Q: A methionine sits on one of the helices of the target, a DUF1330 domain-containing protein from Alphaproteobacteria. What surrounds it?

A: A site of helix, strand and loop that mixes nonpolar and charged side chains. Every structure and binding effect here is computed, not measured.

Q: The target's sequence is MPKGYIIGHLNIQNMEAFRVGYASKVGDLVSEVGGKFLVRGGNVAYREGDKADLDVVAEFPDIGTAEAFLASDSYKAIEPARKENTTGLFKLVEGV

The starting minibinder, 88 residues long and our first template, is SKESEDLYELLEQLFKGFKSDYEELAEEAKERGLDKEFKELKEEFEKFKKMIDEADPEDEEDIEELEKVFSKLLKLRDELEAVLEENR

Backbone model:
Amino acid sequence: MPKGYIIGHLNIQNMEAFRVGYASKVGDLVSEVGGKFLVRGGNVAYREGDKADLDVVAEFPDIGTAEAFLASDSYKAIEPARKENTTGLFKLVEGV
Amino acid sequence: SKESEDLYELLEQLFKGFKSDYEELAEEAKERGLDKEFKELKEEFEKFKKMIDEADPEDEEDIEELEKVFSKLLKLRDELEAVLEENR
């Protein structure tokens, strides 16, 4: 089954609010459904186009699992802290 | 604690990405003769670099102070980018 990927390129508007409400909590939630981060920040060795403060790639067992995760009550509880305190790209993409 | 160690790791990764932005801005400021405008960002960057090297990942106060300085780095970077956009 193709994996599911949450891919994000985020600019952080309020670091403390983003950290407290979202970043400190999302890792455990991703792990609970069998997902893992492949990228969560890190050195940008090459870039064309706009920059981002934080690049993320989270891998899930399949896209259905990732869809259910984003729809879950647990994720919805922390989602506002990301949306309100970051800008940028955030998408769910099916892998090959 | 696990929470402070997780925040330390996040800040370390964010800083790795920030270094790329910093290096680009340093070069552009030098090319455009804006060393004075770059000075505060440079000072805070070196401050953060020393602090993260010396921080105890389990000490919540160390990690909270790191976050405060990183927030300032983001602000100073955005301010300098605005200056560069105005003069293009």

Would the binder swaps Phe70→Val/Leu74→His be a gain or a loss for binding? In helix 3, Phe70 has no steady target contact, and Leu74 grazes the target's Ile12 and Asp53.

A: A large predicted loss, with no reliable binding arrangement. Shrinking one nonpolar side chain and making another polar may undermine the helix's packing.

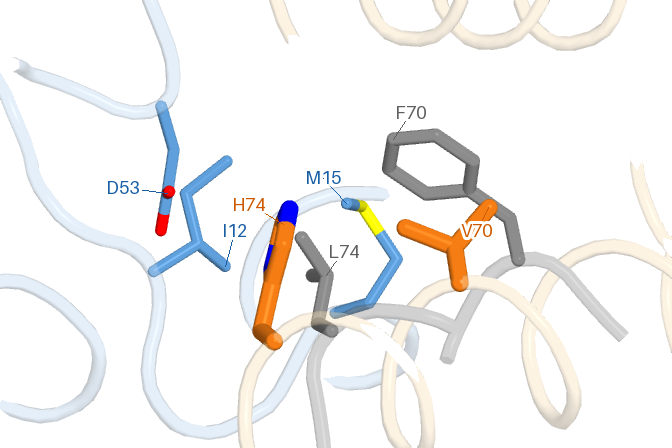
Phe70→Val/Leu74→His near the target's Ile12, Met15 and Asp53, with old side chains gray, new ones orange and target residues blue. Each close-up shows one of several predicted models, with close polar atoms joined by dashes; the text counts only contacts that most of the models share.

Q: Is binding diminished in the Asp21→Met/Leu74→Tyr/Glu81→Asp design? Asp21, in helix 1, lies against the target's Lys51 and near the like-charged Asp53. Glu81, in helix 3, forms a salt bridge with Lys51.

A: Yes, the prediction is weaker. Met21 and Tyr74 meet the target's Asp53, and Tyr74 also its Met15, but Asp81 loses the bridge and the binder shifts. The added bulk may displace it.

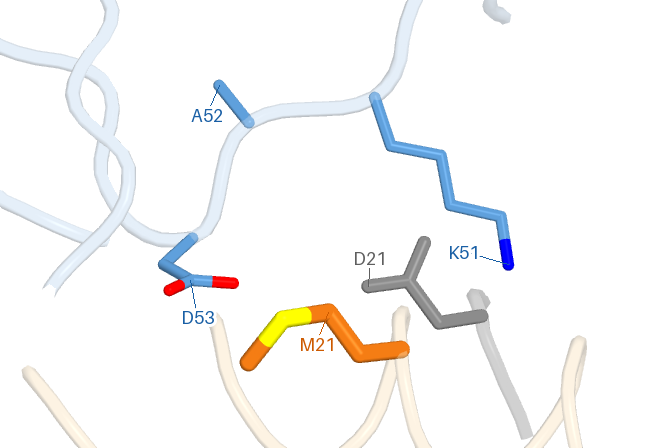
Asp21→Met beside the target's Lys51, Ala52 and Asp53.

Q: Tell me whether Leu7→Met/Arg77→Leu affects binding. Leu7, in helix 1, rests on the target's Arg19. Arg77, in helix 3, pairs with its Asp53, close to the like-charged Lys51.

A: It seems to: modelled binding weakens. Met7 keeps the Arg19 contact, while Leu77 touches Lys51 but cannot pair with Asp53. That lost salt bridge is a plausible cause.

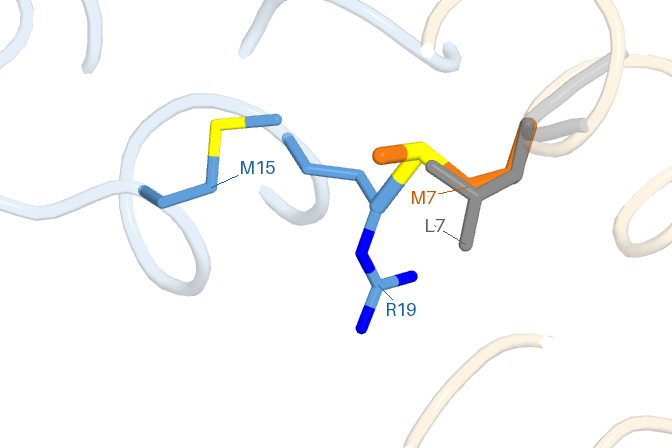
Leu7→Met with the target's Met15 and Arg19.

Q: Would Lys16→His/Glu24→Trp be a gain or a loss? Both are in helix 1, with Lys16 against the target's Gly42 and Asn43, and Glu24 bridging to its Arg47.

A: A heavy predicted loss, with no dependable placement. Tryptophan cannot replace the charge pairing, and either ring may fit this loop poorly.

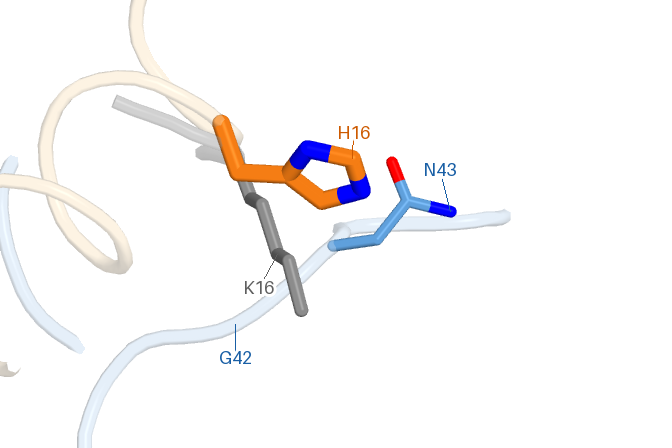
Lys16→His next to the target's Gly42 and Asn43.

Q: Is binding diminished by Asp21→Arg/Phe70→Met/Leu74→Met? That replaces the acid beside the target's Lys51 and two helix 3 residues that make little or no contact.

A: Yes, greatly, in the prediction, and the complex is uncertain. Arg21 might be repelled by the target's Arg47 and Lys51, though the methionines could also contribute.

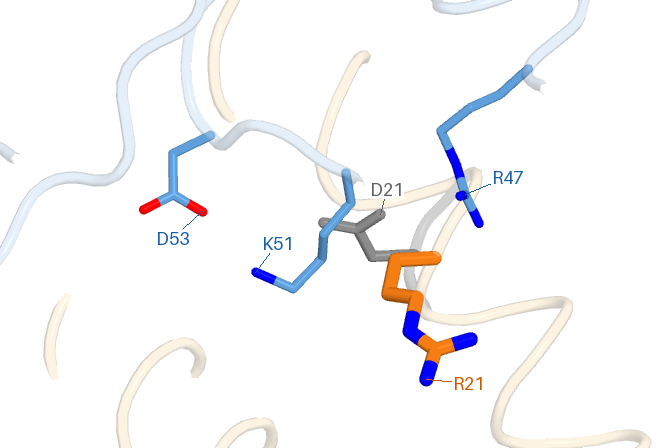
Asp21→Arg among the target's Arg47, Lys51 and Asp53.

Q: Does Ser20→Ile/Arg77→Gln affect binding? Ser20, in helix 1, just brushes the target's Val44, and Arg77 pairs with its Asp53.

A: It seems to: predicted binding weakens sharply, with no trustworthy arrangement. Again the charge facing Asp53 is removed, which may matter, but Ile20's share is unknown.

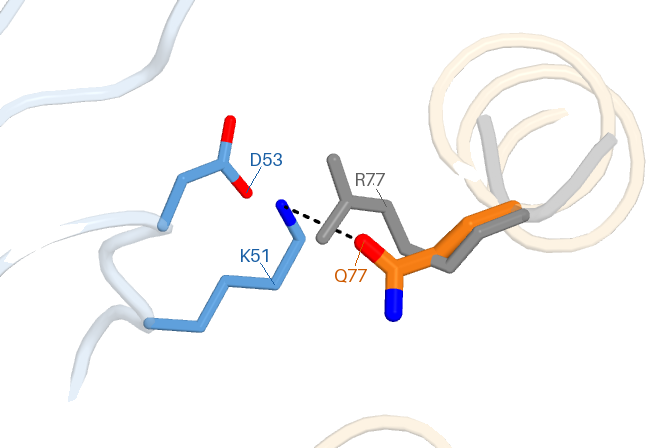
Arg77→Gln near the target's Lys51 and Asp53.

Q: Is Leu11→Phe/Leu14→Gln a gain or a loss? In helix 1, Leu11 skims the target's Met15, and Leu14 nestles against its Ile12, Met15 and Leu54.

A: A large computed loss, and the binder finds no convincing position. A polar amide probably suits that greasy patch badly, and Phe11 may crowd it.

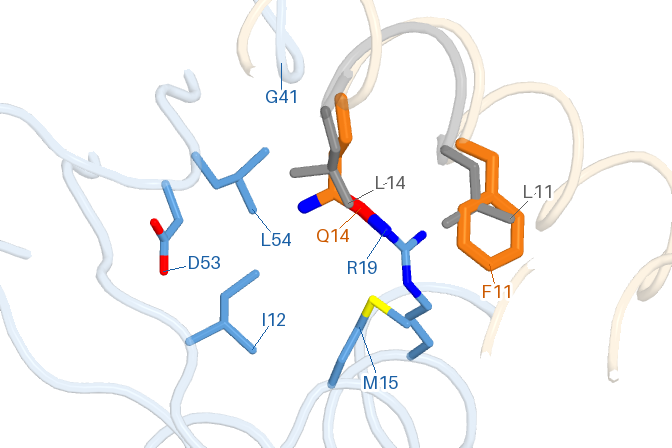
Leu11→Phe/Leu14→Gln facing the target's Ile12, Met15 and Leu54.

Q: Is binding diminished in the Gly17→Gln/Ser20→Phe design? Gly17, in helix 1, makes a backbone hydrogen bond with the target's Gly42, and Ser20 hardly reaches its Val44.

A: No; it is predicted to be enhanced, and this becomes the template. Gln17 lies along the target's Gly41, Val44 and residues 53 to 55, hydrogen bonding to the Ala52 and Asp55 backbones and the Asp55 side chain. Phe20 covers its Val44, Tyr46 and Arg47. Together they probably fill space that the small residues leave empty.

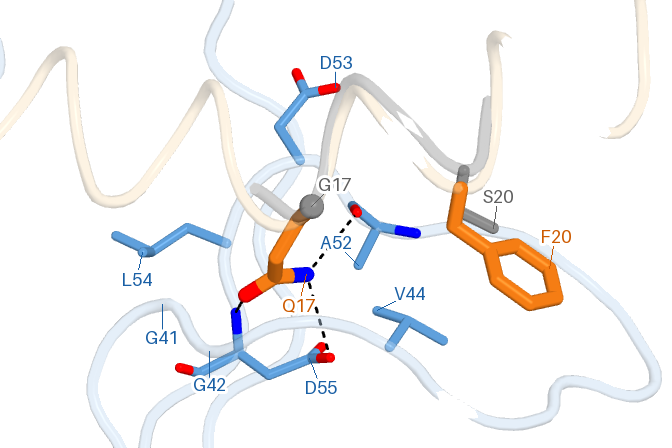
Gly17→Gln/Ser20→Phe with the target's Val44, Ala52 and Asp55.

Q: Tell me whether Leu10→Phe/Gln13→Ile/Lys19→Arg, all in helix 1, affects binding. Leu10 touches the target's Phe18 and Arg19, Gln13 its Arg40 and Gly41, and Lys19 hydrogen bonds to its Asn43.

A: It doesn't appear to in the model, so the template stays. Phe10 additionally reaches the target's Met15 and Ala23, but Ile13 makes only glancing contact and the binder's new Arg19 holds nothing steadily. Gains and losses may cancel.

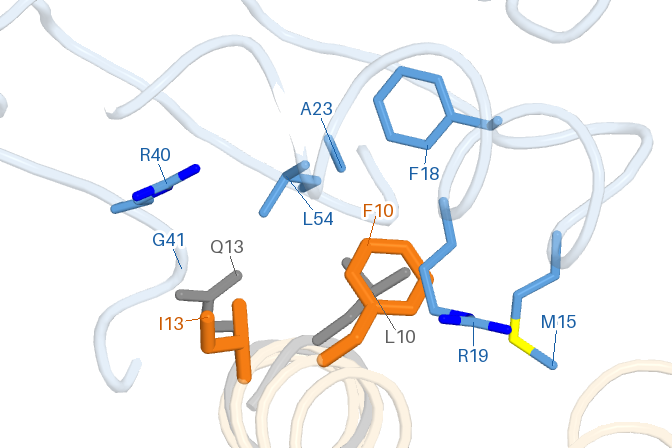
Leu10→Phe/Gln13→Ile near the target's Met15, Phe18, Arg40 and Gly41.

Q: Would Leu11→Ala/Gln13→Asn be a gain or a loss? Leu11 now presses on the target's Met15, and Gln13 on its Arg40 and Gly41.

A: A steep predicted loss, leaving the placement in doubt. Both side chains get shorter and may no longer span the gap.

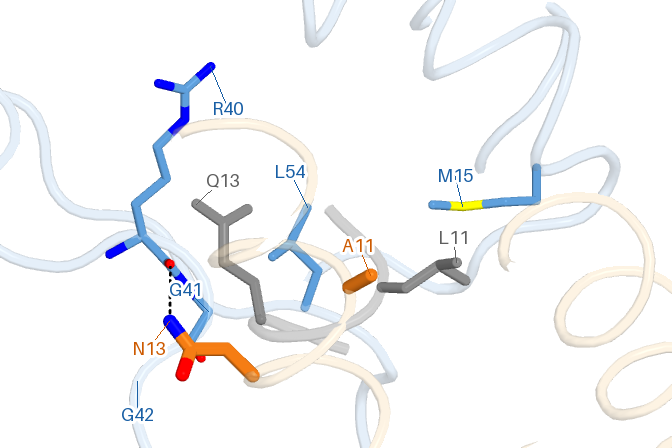
Leu11→Ala/Gln13→Asn opposite the target's Met15, Arg40 and Gly41.

Q: Is binding diminished by Lys19→Ser/Glu67→Leu? Lys19 bonds to the target's Asn43, and Glu67, in helix 3, touches its Met15.

A: Yes, the predicted drop is large. Leu67 meets the target's Met15 and Arg19, but Ser19 loses the hydrogen bond, and the binder's Leu10, Leu11 and Leu14 each give up a contact. Looser packing along helix 1 may be responsible.

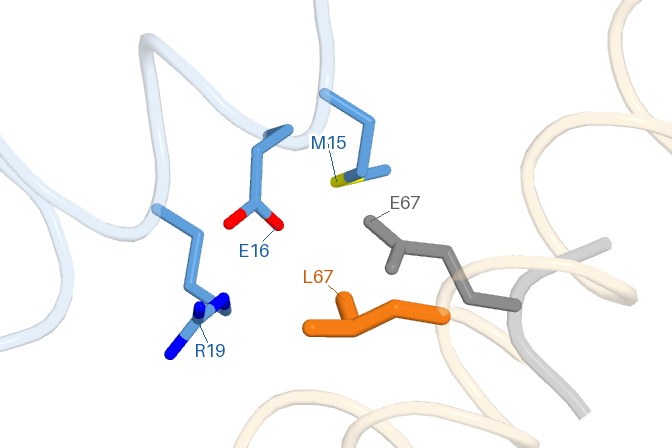
Glu67→Leu beside the target's Met15, Glu16 and Arg19.

Q: Does Phe20→Ala/Asp21→Asn/Phe70→Asp affect binding? Phe20 covers the target's Val44, Tyr46 and Arg47, Asp21 now pairs with that arginine, and Phe70 grazes its Met15.

A: It seems to: computed binding is much weaker. Asn21 touches the target's Lys51 and Asp70 bridges to its Arg19, but Ala20 scarcely reaches Val44. The binder shifts, pulling Leu14 off the target's Ile12 and Met15. Removing two aromatic rings probably costs more than the new bridge returns.

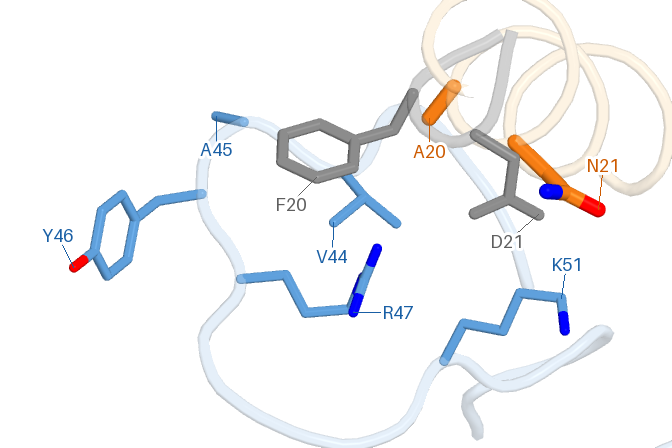
Phe20→Ala/Asp21→Asn by the target's Val44, Tyr46, Arg47 and Lys51.

Q: Is Leu10→Phe/Glu67→Met a gain or a loss? Leu10 rests on the target's Phe18 and Arg19, and Glu67 on its Met15.

A: A predicted gain, and the new template. Phe10 again extends to the target's Met15 and Ala23, Met67 stays on Met15, and the binder's Asp6 pairs with the target's Arg19. Broader nonpolar cover around the methionine is a likely reason, though neither swap appears alone.

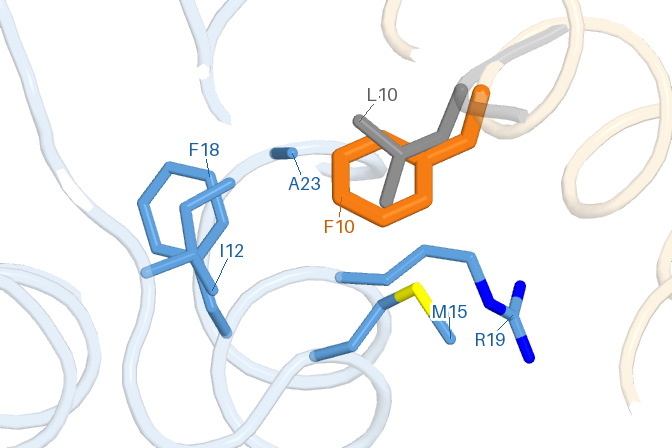
Leu10→Phe with the target's Met15, Phe18, Arg19 and Ala23.

Q: Is binding diminished in the Asp21→Asn/Asp78→Arg design? Asp21 bridges to the target's Arg47, while Asp78, in helix 3, has no lasting contact.

A: No, it is predicted to be about the same, so the template stands. Asn21 touches the target's Lys51 and bonds to its Ala52 backbone, and Arg78 bonds to the backbone of its Ile12 and Gln13. These hydrogen bonds may only offset the salt bridges lost to the target's Arg47 and Arg19.

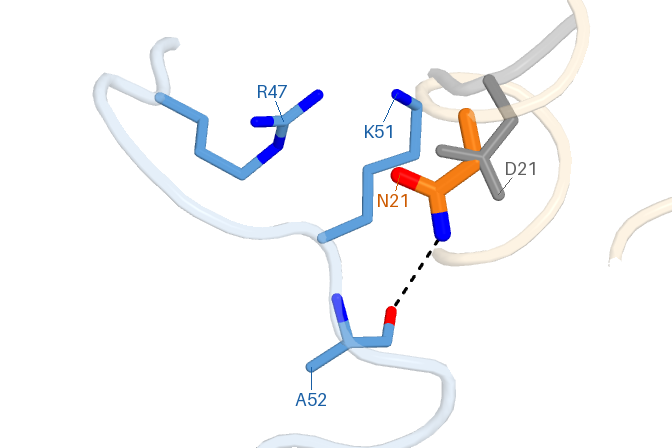
Asp21→Asn near the target's Arg47, Lys51 and Ala52.

Q: Tell me whether Asp21→Asn/Asp78→Arg/Glu81→Asp affects binding. It repeats that pair and shortens the acid that bridges to the target's Lys51.

A: It seems to: predicted binding improves, making this the template. Asn21 sits as before, Arg78 bonds to the target's Ile12 backbone and leans on its Gln13, and Asp81 keeps the bridge. Only Asp81 separates this design from the previous one, so it appears to help here, although the nearly identical contacts don't explain why.

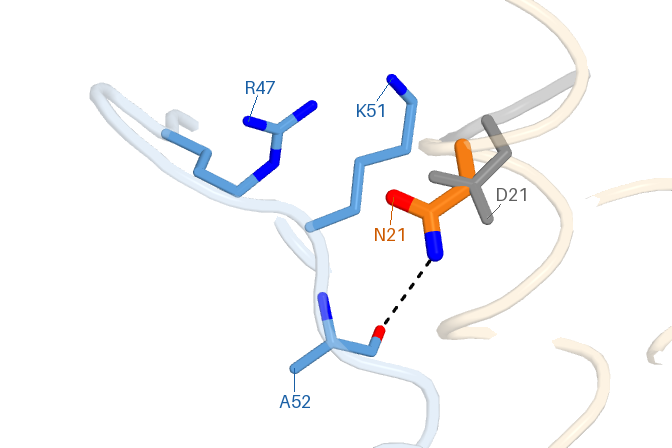
Asp21→Asn with the target's Arg47, Lys51 and Ala52.

Q: Would Phe10→Tyr/Glu24→Asn be a gain or a loss? Phe10 now sits against the target's Met15, Ala23 and Leu54, and Glu24 pairs with its Arg47.

A: A large predicted loss. Tyr10 trades Leu54 for the target's Arg40, and Asn24 only brushes Arg47. The hydroxyl may be unwelcome in a nonpolar pocket, and the missing salt bridge may add to the cost.

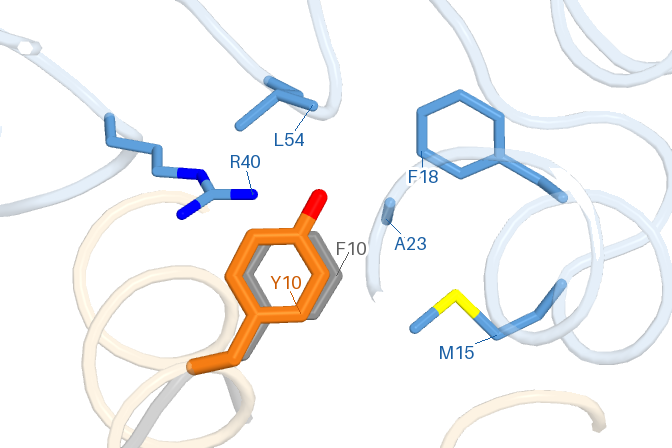
Phe10→Tyr among the target's Met15, Ala23, Arg40 and Leu54.

Q: Which design is best overall?

A: The one carrying Leu10→Phe/Gly17→Gln/Ser20→Phe/Asp21→Asn/Glu67→Met/Asp78→Arg/Glu81→Asp. It is predicted to bind far better than the start, with a confidently modelled interface. Its sequence is SKESEDLYEFLEQLFKQFKFNYEELAEEAKERGLDKEFKELKEEFEKFKKMIDEADPEDEEDIEELMKVFSKLLKLRRELDAVLEENR

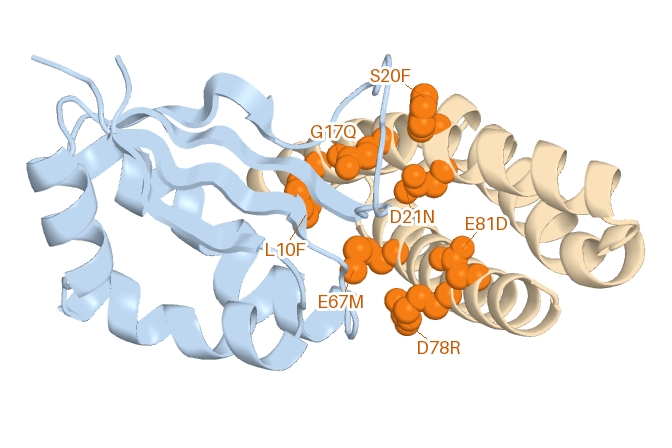
The final complex, with the target pale blue, the binder pale orange and the changed side chains as orange spheres.

Q: What does this target want from a binder?

A: The predictions favor nonpolar cover around the target's Met15, from the binder's Phe10, Leu14, Met67 and Leu74. Along the target's stretch from Gly41 to Asp55, they favor a long hydrogen-bonding amide at binder position 17, an aromatic ring at 20 and, together with Arg78 and Asp81, an asparagine at 21. They also favor matched charges, with the binder's Glu24, Arg77 and Asp81 facing the target's Arg47, Asp53 and Lys51, respectively.

They disfavor designs that neutralize binder position 24 or 77, add polar groups at 10, 14 or 74, shorten 11 and 13, or strip the rings from 20 and 70. Since the swaps come in groups, these preferences are firmer for the combinations than for any single residue.